The starting design is an 83-residue minibinder that lays two helices against a mostly helical face of its target, a reverse transcriptase zinc-binding domain-containing protein.

Target sequence: MNEQLLTRDLLSKFLPITSALCTVCEDAMESHNHLFIDCIFTKKVIAGVENWAGILSWPKSFSELQQRCFPTKPDFAEQVLNSVFEATLYHIWRNRNDCLFNAMCLSASCISKSIRNVVKTRIIGFHCTSSKKKDRYAINVVNSW

Starting binder: MDPDIEQAVRDYKNVRPLFRAVEGKSEEEMNEAERFSKILIRGFVYFQLPGLRERYGLDDPENLARFLEEIDAEVDRREAEEN

Backbone model:
Amino acid sequence: MNEQLLTRDLLSKFLPITSALCTVCEDAMESHNHLFIDCIFTKKVIAGVENWAGILSWPKSFSELQQRCFPTKPDFAEQVLNSVFEATLYHIWRNRNDCLFNAMCLSASCISKSIRNVVKTRIIGFHCTSSKKKDRYAINVVNSW
Amino acid sequence: MDPDIEQAVRDYKNVRPLFRAVEGKSEEEMNEAERFSKILIRGFVYFQLPGLRERYGLDDPENLARFLEEIDAEVDRREAEEN
């Protein structure tokens, strides 16, 4: 079993580990649902993202969050929002692994700023070639971030 | 070493097991955990490599594959040096 792939609640079912607590907040058992939905640290990251992205309506369960990241045939504005969700998921998981394996924990503010920078760079690096007004509006919003 | 490559090598350690978990599988062969691994792999490729994409042509699948092989080998080398 590889701790880089599994949350500690799942690992504890197969291995004698010293703790199943969330390595980031240390307040609850680490599950996918805790780490990505209920963890106080993750909520701080999400709040930081919402300060520049606007309200995200973060899902109430991990299953719903995964479904939100793979919508069928998203338009450009939906792809921008999906990029924010995916970048947030990736940075939370990366920080959790760095905390656990390297004792390198970043602040929620630092993570939120990193998410903004990488999403903005990714989206602006793809020039929108659509003539649709909503796509140009979405790019203008991203440029303001 | 390029600071962006140094960071990519460090970040690759976090996603390397995810690449191994989905290697050679179609989407139909993946369980729910493996599909989540795919989300994280996309996060690494799209959000951790952007400073390198243009310089190393990583939008080209062959260049990306070579790049990943090189950082994979570098992680192996560092782990051997760590005892």
């Amino acid at each position: 079993m590889n701790e880089q792939l599994l949350t500690r609640d799942l690992l504890s079912k197969f291995l004698p580990i010293t703790s199943a607590l969330c390595t980031v907040c240390e307040d609850a058992m680490e599950s996918h649902n805790h780490l990505f939905i209920d963890c106080i640290f993750t909520k701080k990251v999400i709040a930081g993202v919402e300060n520049w992205a606007g309200i995200l309506s973060w899902p109430k369960s991990f299953s719903e969050l995964q479904q939100r990241c793979f919508p069928t045939k998203p338009d450009f504005a939906e792809q921008v929002l999906n990029s924010v969700f995916e970048a947030t998921l990736y940075h939370i998981w990366r920080n959790r692994n760095d905390c656990l394996f390297n004792a390198m924990c970043l602040s929620a503010s630092c993570i939120s700023k990193s998410i903004r920078n990488v999403v903005k760079t990714r989206i602006i690096g793809f020039h929108c070639t659509s003539s649709k007004k909503k796509d140009r509006y979405a790019i203008n919003v991203v440029n303001s971030w | 070493m390029d600071p962006d490559i140094e960071q990519a090598v460090r970040d690759y350690k976090n996603v390397r097991p995810l690449f191994r978990a989905v290697e050679g599988k179609s989407e139909e062969e993946m369980n729910e955990a493996e599909r989540f691994s795919k989300i994280l792999i996309r996060g690494f490729v799209y959000f951790q490599l952007p400073g390198l994409r243009e310089r190393y042509g990583l939008d080209d699948p062959e260049n990306l594959a070579r790049f990943l092989e090189e950082i994979d080998a570098e992680v192996d080398r560092r782990e051997a040096e760590e005892n």

Helix 2 of the binder supplies most of the interface. Its F36 sits among target H32, F36, F62 and Q66 (both chains have an F36), while I39, L40 and F44 meet target F70, W93 and Y90, respectively. Binder R42 pairs with target E86, and binder Y46 and F47 lie against target R122. From helix 1, D11 forms a salt bridge with target R94, and L18 touches target L5.

All structures and binding effects here, however plausible, are computed rather than measured. Each design makes one replacement in the parent, meaning the best binder up to that point.

## Design 1: E27L

With E27L, the binder is predicted to bind more strongly than the starting design. The glutamate, in a binder loop, has no steady partner, whereas leucine rests against target F70. Binder K38 also reaches that ring, although binder N14 loses its hydrogen bond to target D98. Giving F70 more nonpolar cover is the likely benefit. E27L is carried forward.

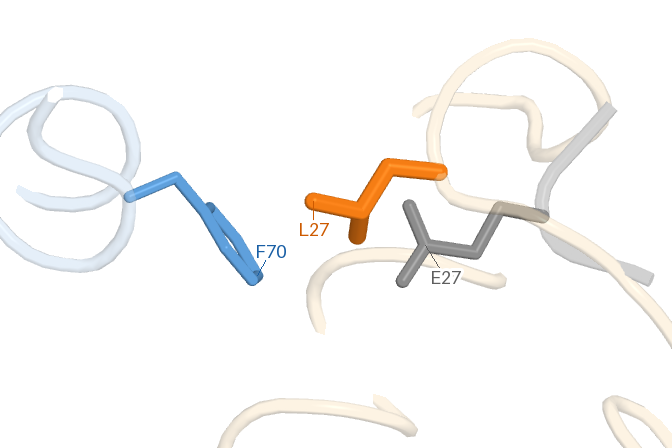
E27L beside target F70, with the old side chain in gray, the new one in orange and the target residue in blue. Each close-up shows one of several predicted models, with close polar atoms joined by dashes; a bond that most other predictions lack is treated as absent in the text.

## Design 2: L18F

As a variant of the parent, L18F is expected to be an about equally effective binder. Phenylalanine keeps the leucine's contact with target L5 and extends to W93, while binder F47 loses touch with target S83. The extra hydrophobic surface seems to bring no net benefit, so the parent stays.

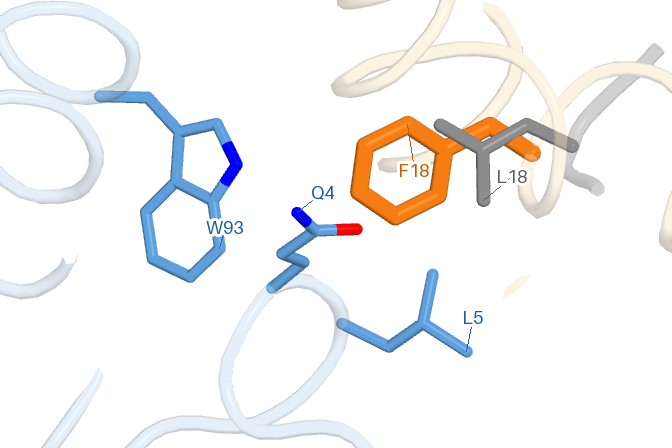
L18F with target Q4, L5 and W93.

## Design 3: F36M

The replacement modeled here is F36M, and it appears to leave binding about unchanged. Methionine still meets target F36 and F62 but gives up H32 and W93. Binder E32 gains contact with target F62, and binder I39 loses target L89. A flexible nonpolar chain may fit this aromatic patch well enough to stand in for the ring. It is not kept.

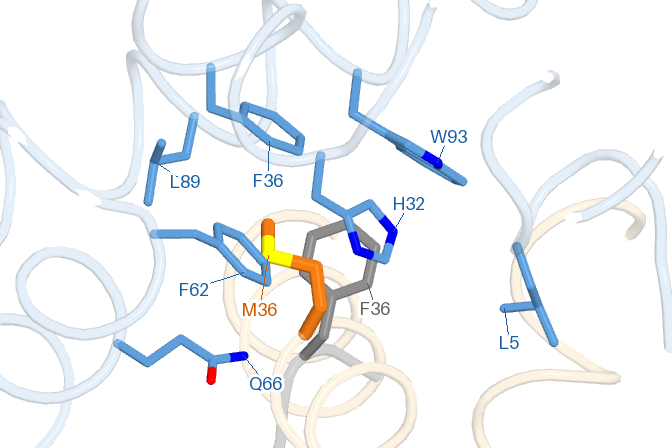
Binder F36M among target residues including H32, F36, F62 and W93.

## Design 4: Q48D

The complex bearing Q48D is predicted to be much tighter than the parent's. Glutamine offers only a hydrogen bond to target R94. Aspartate makes a salt bridge with that arginine, hydrogen-bonds to target Y90 and nestles against both. A short, negatively charged side chain probably suits this pairing of a cation and a hydroxyl donor, even though binder D11 now lies near the like charge of target D98. The parent becomes E27L+Q48D.

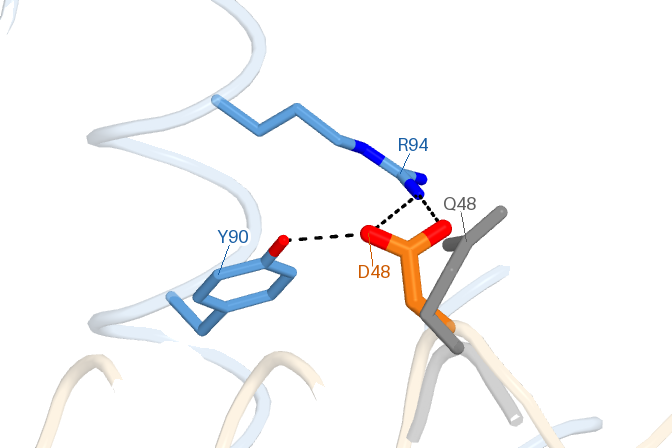
Q48D with target Y90 and R94.

## Design 5: D11F

With D11F, computed binding is far weaker than the parent's. Aspartate lies against target R94 and forms a salt bridge with it, while phenylalanine finds no lasting contact. The repulsion from target D98 disappears too, so the cost may come partly from leaving a large hydrophobic group without a partner. The parent keeps D11.

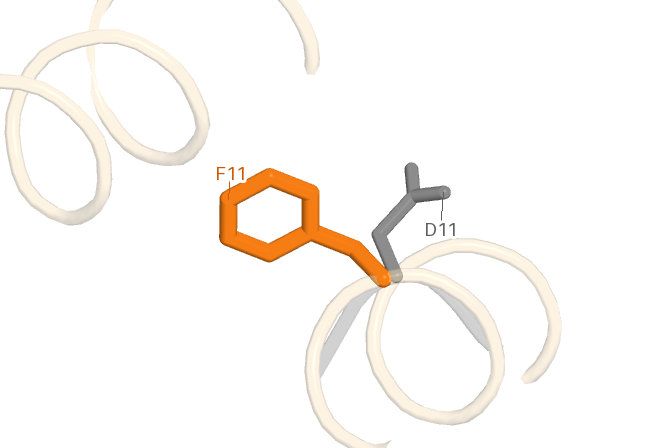
D11F, with the old binder laid onto the new pose and no target residue close enough to be drawn.

## Design 6: R35V

The R35V variant is predicted to be a weaker binder. Arginine lies along target F70, whereas valine contacts target F62 and Q66, and the binder shifts its pose. Some contacts form elsewhere, but binder I39 loses target Q66 and L89. The long arginine side chain may help seat the helix around F70 in a way that short, branched valine cannot. R35 stays.

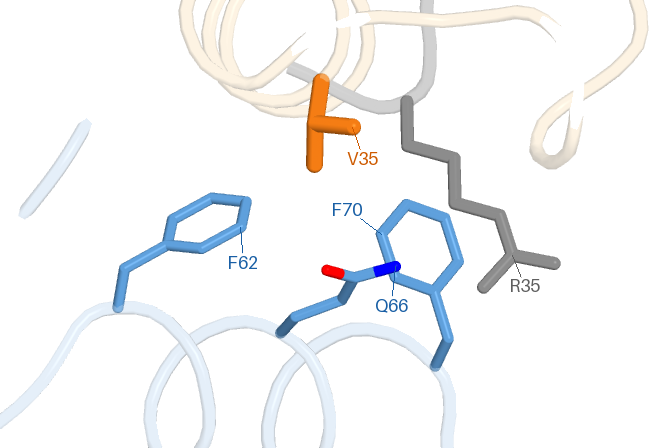
R35V with target F62, Q66 and F70.

## Design 7: N14S

When N14S is modeled, it appears to impair binding. In this parent, asparagine hydrogen-bonds to target Q4, while serine only grazes target Q4 and W93. Serine is also polar, but is probably too short to engage the target from here. The replacement is dropped.

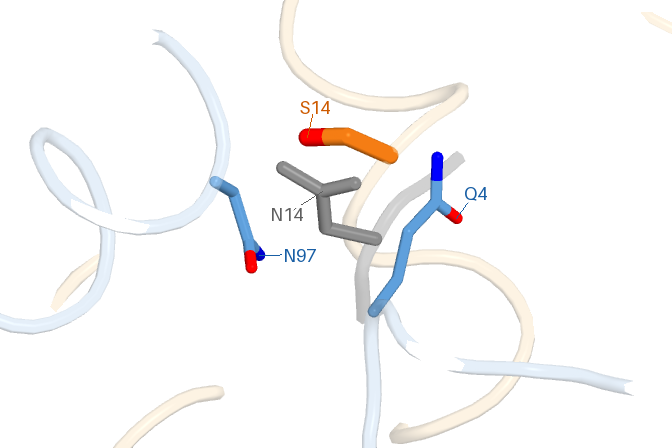
N14S with target Q4 and N97.

## Design 8: Y46V

The complex with Y46V is expected to be much looser than the parent's. Valine still touches target R122, as tyrosine does, but neighboring binder F47 loses target S83 and R122, and binder R53 comes near the positive charge of R122. A broad aromatic face makes a good partner for arginine, and this one may also support the placement of F47. Y46 is retained.

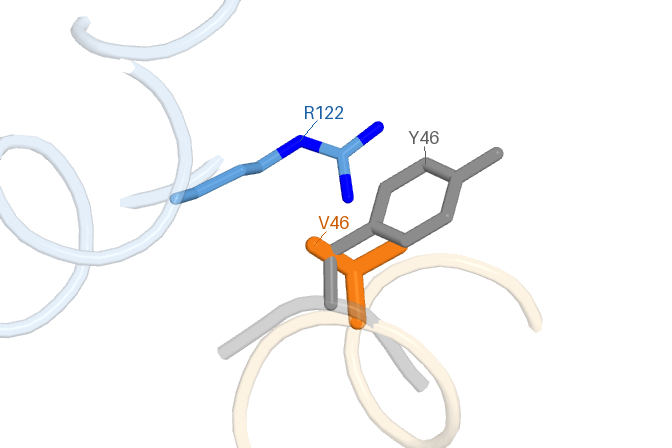
Y46V beside target R122.

## Design 9: D11G

With D11G, the binder is predicted to bind about as strongly as the parent. Glycine only brushes target Y90, giving up both the salt bridge to target R94 and the unfavorable approach to D98. Those changes may roughly cancel, which suggests that the lost salt bridge alone does not explain D11F. The parent is unchanged.

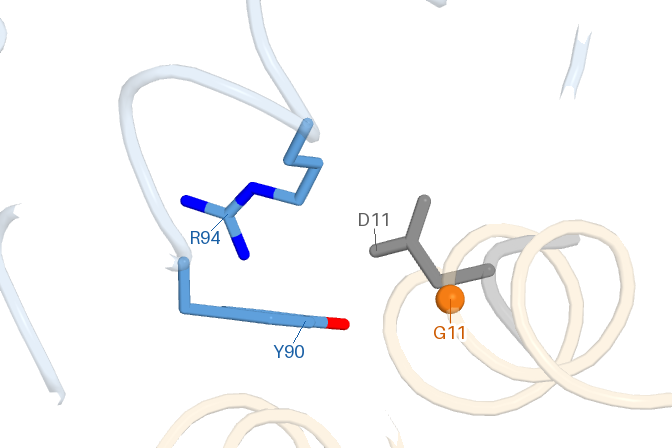
D11G with target Y90 and R94.

## Design 10: F36L

As a variant of the parent, F36L is computed to be a weaker binder. Leucine keeps contact with target H32, F36 and F62, but the backbone hydrogen bond to target Q66 goes, and binder I39 loses target L89. Since methionine is tolerated in an earlier parent, the trouble may be leucine's branched shape more than the missing ring. The binder keeps F36.

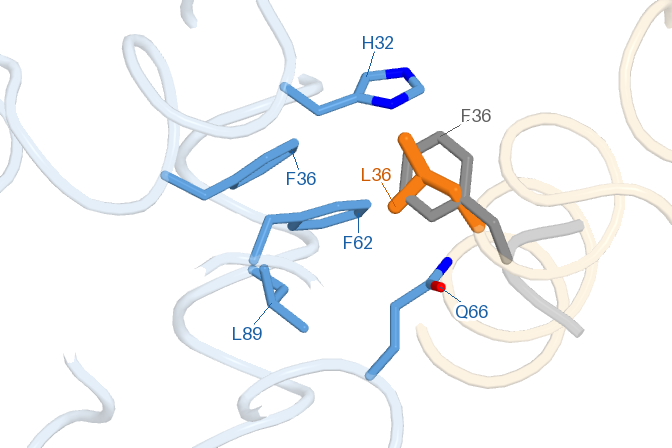
Binder F36L with target H32, F36, F62, Q66 and L89.

## Design 11: D11T

Here the model carries D11T, which appears to weaken binding. Threonine loses the aspartate's pairing with target R94 and makes no stable contact of its own. Glycine loses that pairing without a penalty, so the contacts do not explain the difference. Threonine's branching, often awkward in a helix, is one possible factor. D11 stays.

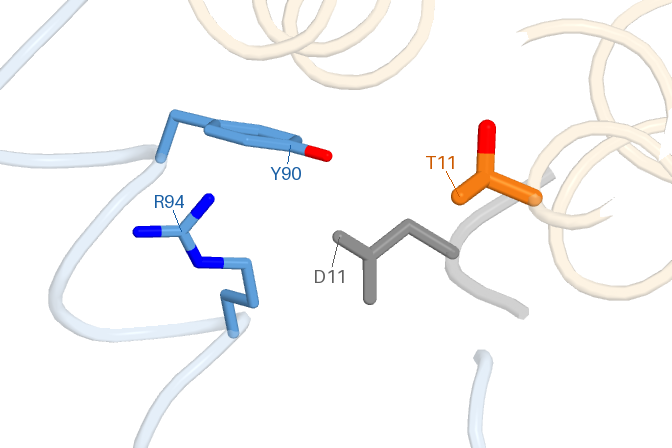
D11T with target Y90 and R94.

## Design 12: L18H

The complex bearing L18H is predicted to be tighter than the parent's. Histidine preserves the contact with target L5 and adds a hydrogen bond to the backbone of target Q4. Binder L40 also gains contact with target Y90. Because phenylalanine brings no gain here, histidine's polar ring nitrogens are a likelier explanation than its bulk. The parent becomes L18H+E27L+Q48D.

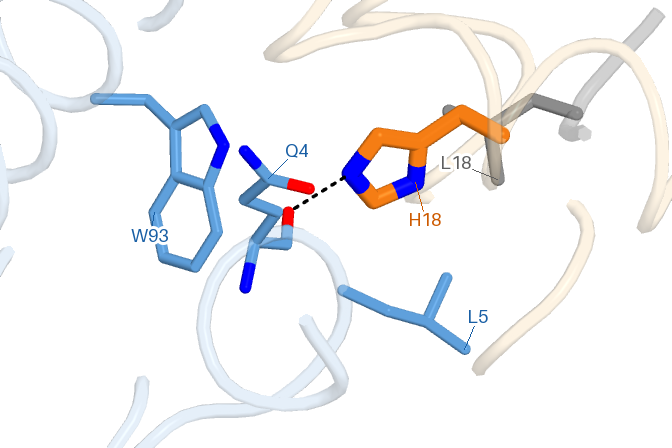
L18H with target Q4, L5 and W93.

## Design 13: L40F

With L40F, predicted binding is far weaker than the parent's. Leucine fits against target Y90 and W93, and phenylalanine additionally reaches target F36 and L89. However, binder N14, I39 and F47 lose target N97, L89 and S83, respectively. The larger ring may act as a wedge, gaining local contact at the expense of the wider fit. L40 stays.

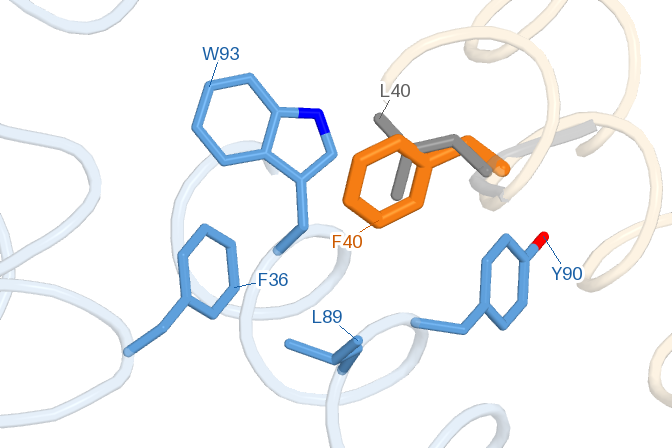
L40F with target F36, L89, Y90 and W93.

## Design 14: L40H

The L40H variant is expected to be a much weaker binder. Histidine keeps target Y90 and W93 and adds L89, but binder F44 loses target Y90. Helix 1 picks up other contacts while its H18 loses the hydrogen bond to target Q4. A rigid, polar ring probably suits these hydrophobic surroundings poorly, and it is not kept.

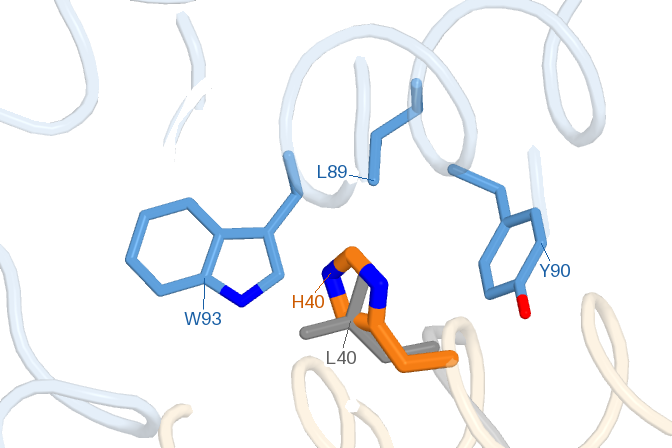
L40H with target L89, Y90 and W93.

## Design 15: L40P

The replacement modeled in this case is L40P, and it appears to impair binding severely. No reliable arrangement of the complex emerges, so there are no new contacts to compare with leucine's. Proline lacks the backbone NH that a helix uses for hydrogen bonding, making distortion of helix 2 a reasonable guess. The parent stands.

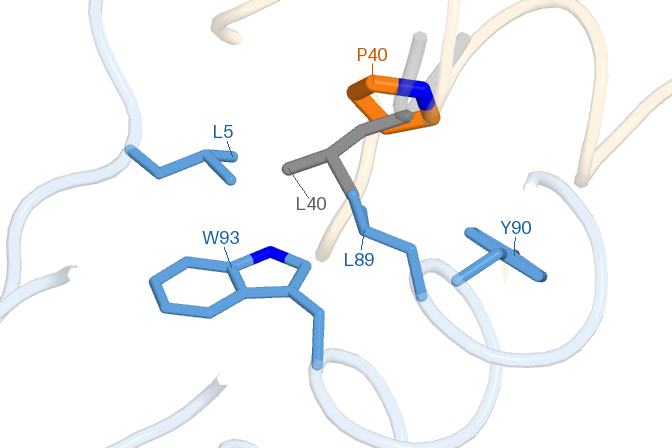
L40P with target L5, L89, Y90 and W93.

## Design 16: D11Y

The complex with D11Y is predicted to be about as tight as the parent's. Tyrosine gives up the salt bridge but still lies against target R94, and it hydrogen-bonds to target D98. Binder R10 also pairs with D98, while binder F47 loses target S83 and V119. The hydroxyl may give this ring a foothold that phenylalanine lacks. With no net gain, D11 stays.

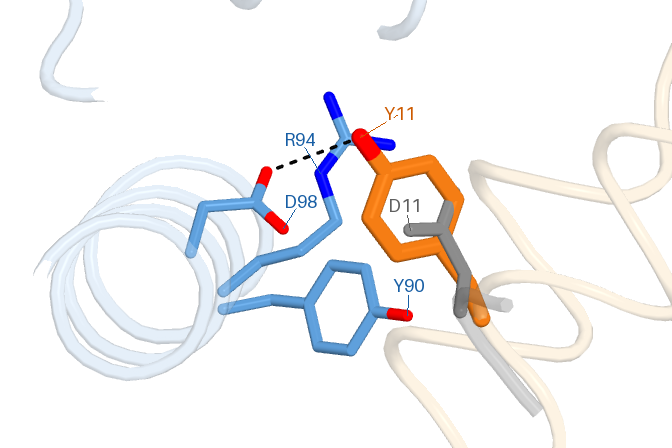
D11Y with target Y90, R94 and D98.

## Design 17: L40W

With L40W, the binder is computed to bind far more weakly. Tryptophan extends beyond leucine's partners, target Y90 and W93, to R94 and N97. Binder D11 loses its salt bridge, N14 its contact with target N97, and H18 its hydrogen bond. The large indole seems to crowd helix 1 away from its partners. It is dropped.

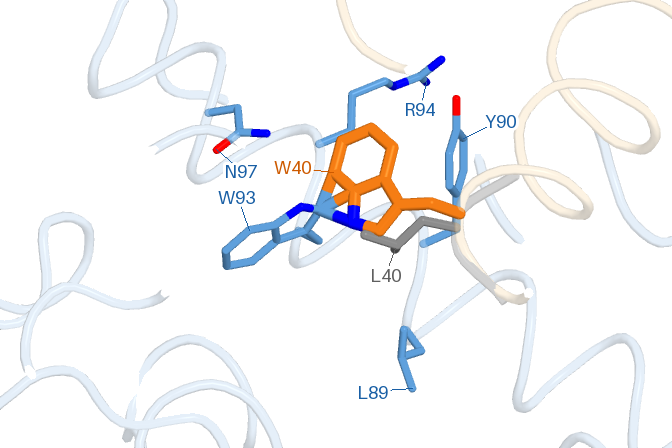
L40W with target L89, Y90, W93, R94 and N97.

## Design 18: N14F

As a variant of the parent, N14F is predicted to bind about equally well. Asparagine touches target N97 in this parent, and phenylalanine adds target Q4 and F101. In exchange, binder H18 loses its hydrogen bond and binder F36 loses target W93. Gains and losses plausibly balance, and N14 stays.

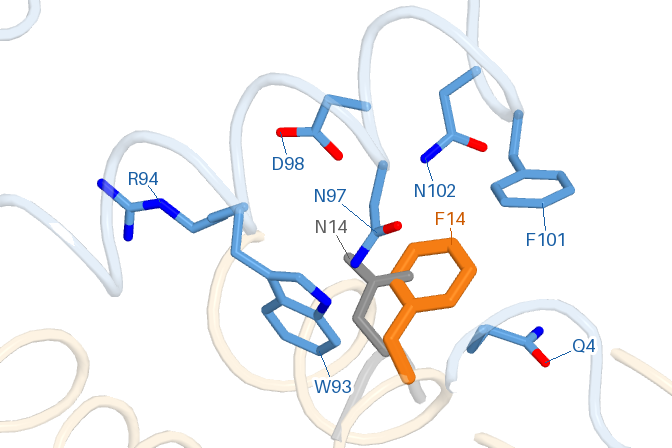
N14F among target residues including Q4, N97 and F101.

## The resulting binder

The best design overall is L18H+E27L+Q48D. It is predicted to bind far more strongly than the starting design, and its interface is modeled with confidence.

Final sequence: MDPDIEQAVRDYKNVRPHFRAVEGKSLEEMNEAERFSKILIRGFVYFDLPGLRERYGLDDPENLARFLEEIDAEVDRREAEEN

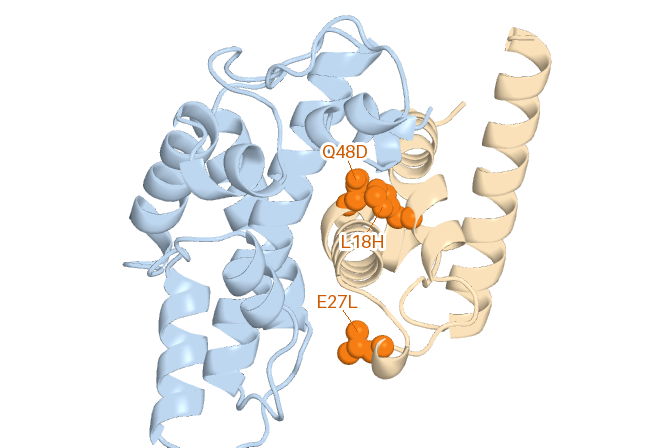
The whole final complex, with the target in pale blue, the binder in pale orange and the side chains of L18H, E27L and Q48D as orange spheres.

## What this target wants

The predictions favor a closely fitted hydrophobic helix, supported by well-placed polar groups. The largest gain comes from aspartate at binder position 48, facing target Y90 and R94. Leucine at 27 helps cover target F70, and histidine at 18 reaches the backbone of target Q4.

Along helix 2, they favor keeping leucine at 40 against target Y90 and W93, tyrosine at 46 against target R122, and arginine at 35 beside target F70. Position 36 takes phenylalanine or methionine better than leucine. Binder I39, R42, F44 and F47 also line the interface, though no replacement tests them. Helix 1 allows more variety: aspartate, glycine or tyrosine serves at 11, and asparagine or phenylalanine at 14.

The predictions argue most strongly against rings or proline at binder position 40, valine at 46 and phenylalanine at 11, and less strongly against threonine at 11, serine at 14 and valine at 35. Bulk added simply to touch more of this target brings no predicted benefit at 14, 18 or 40.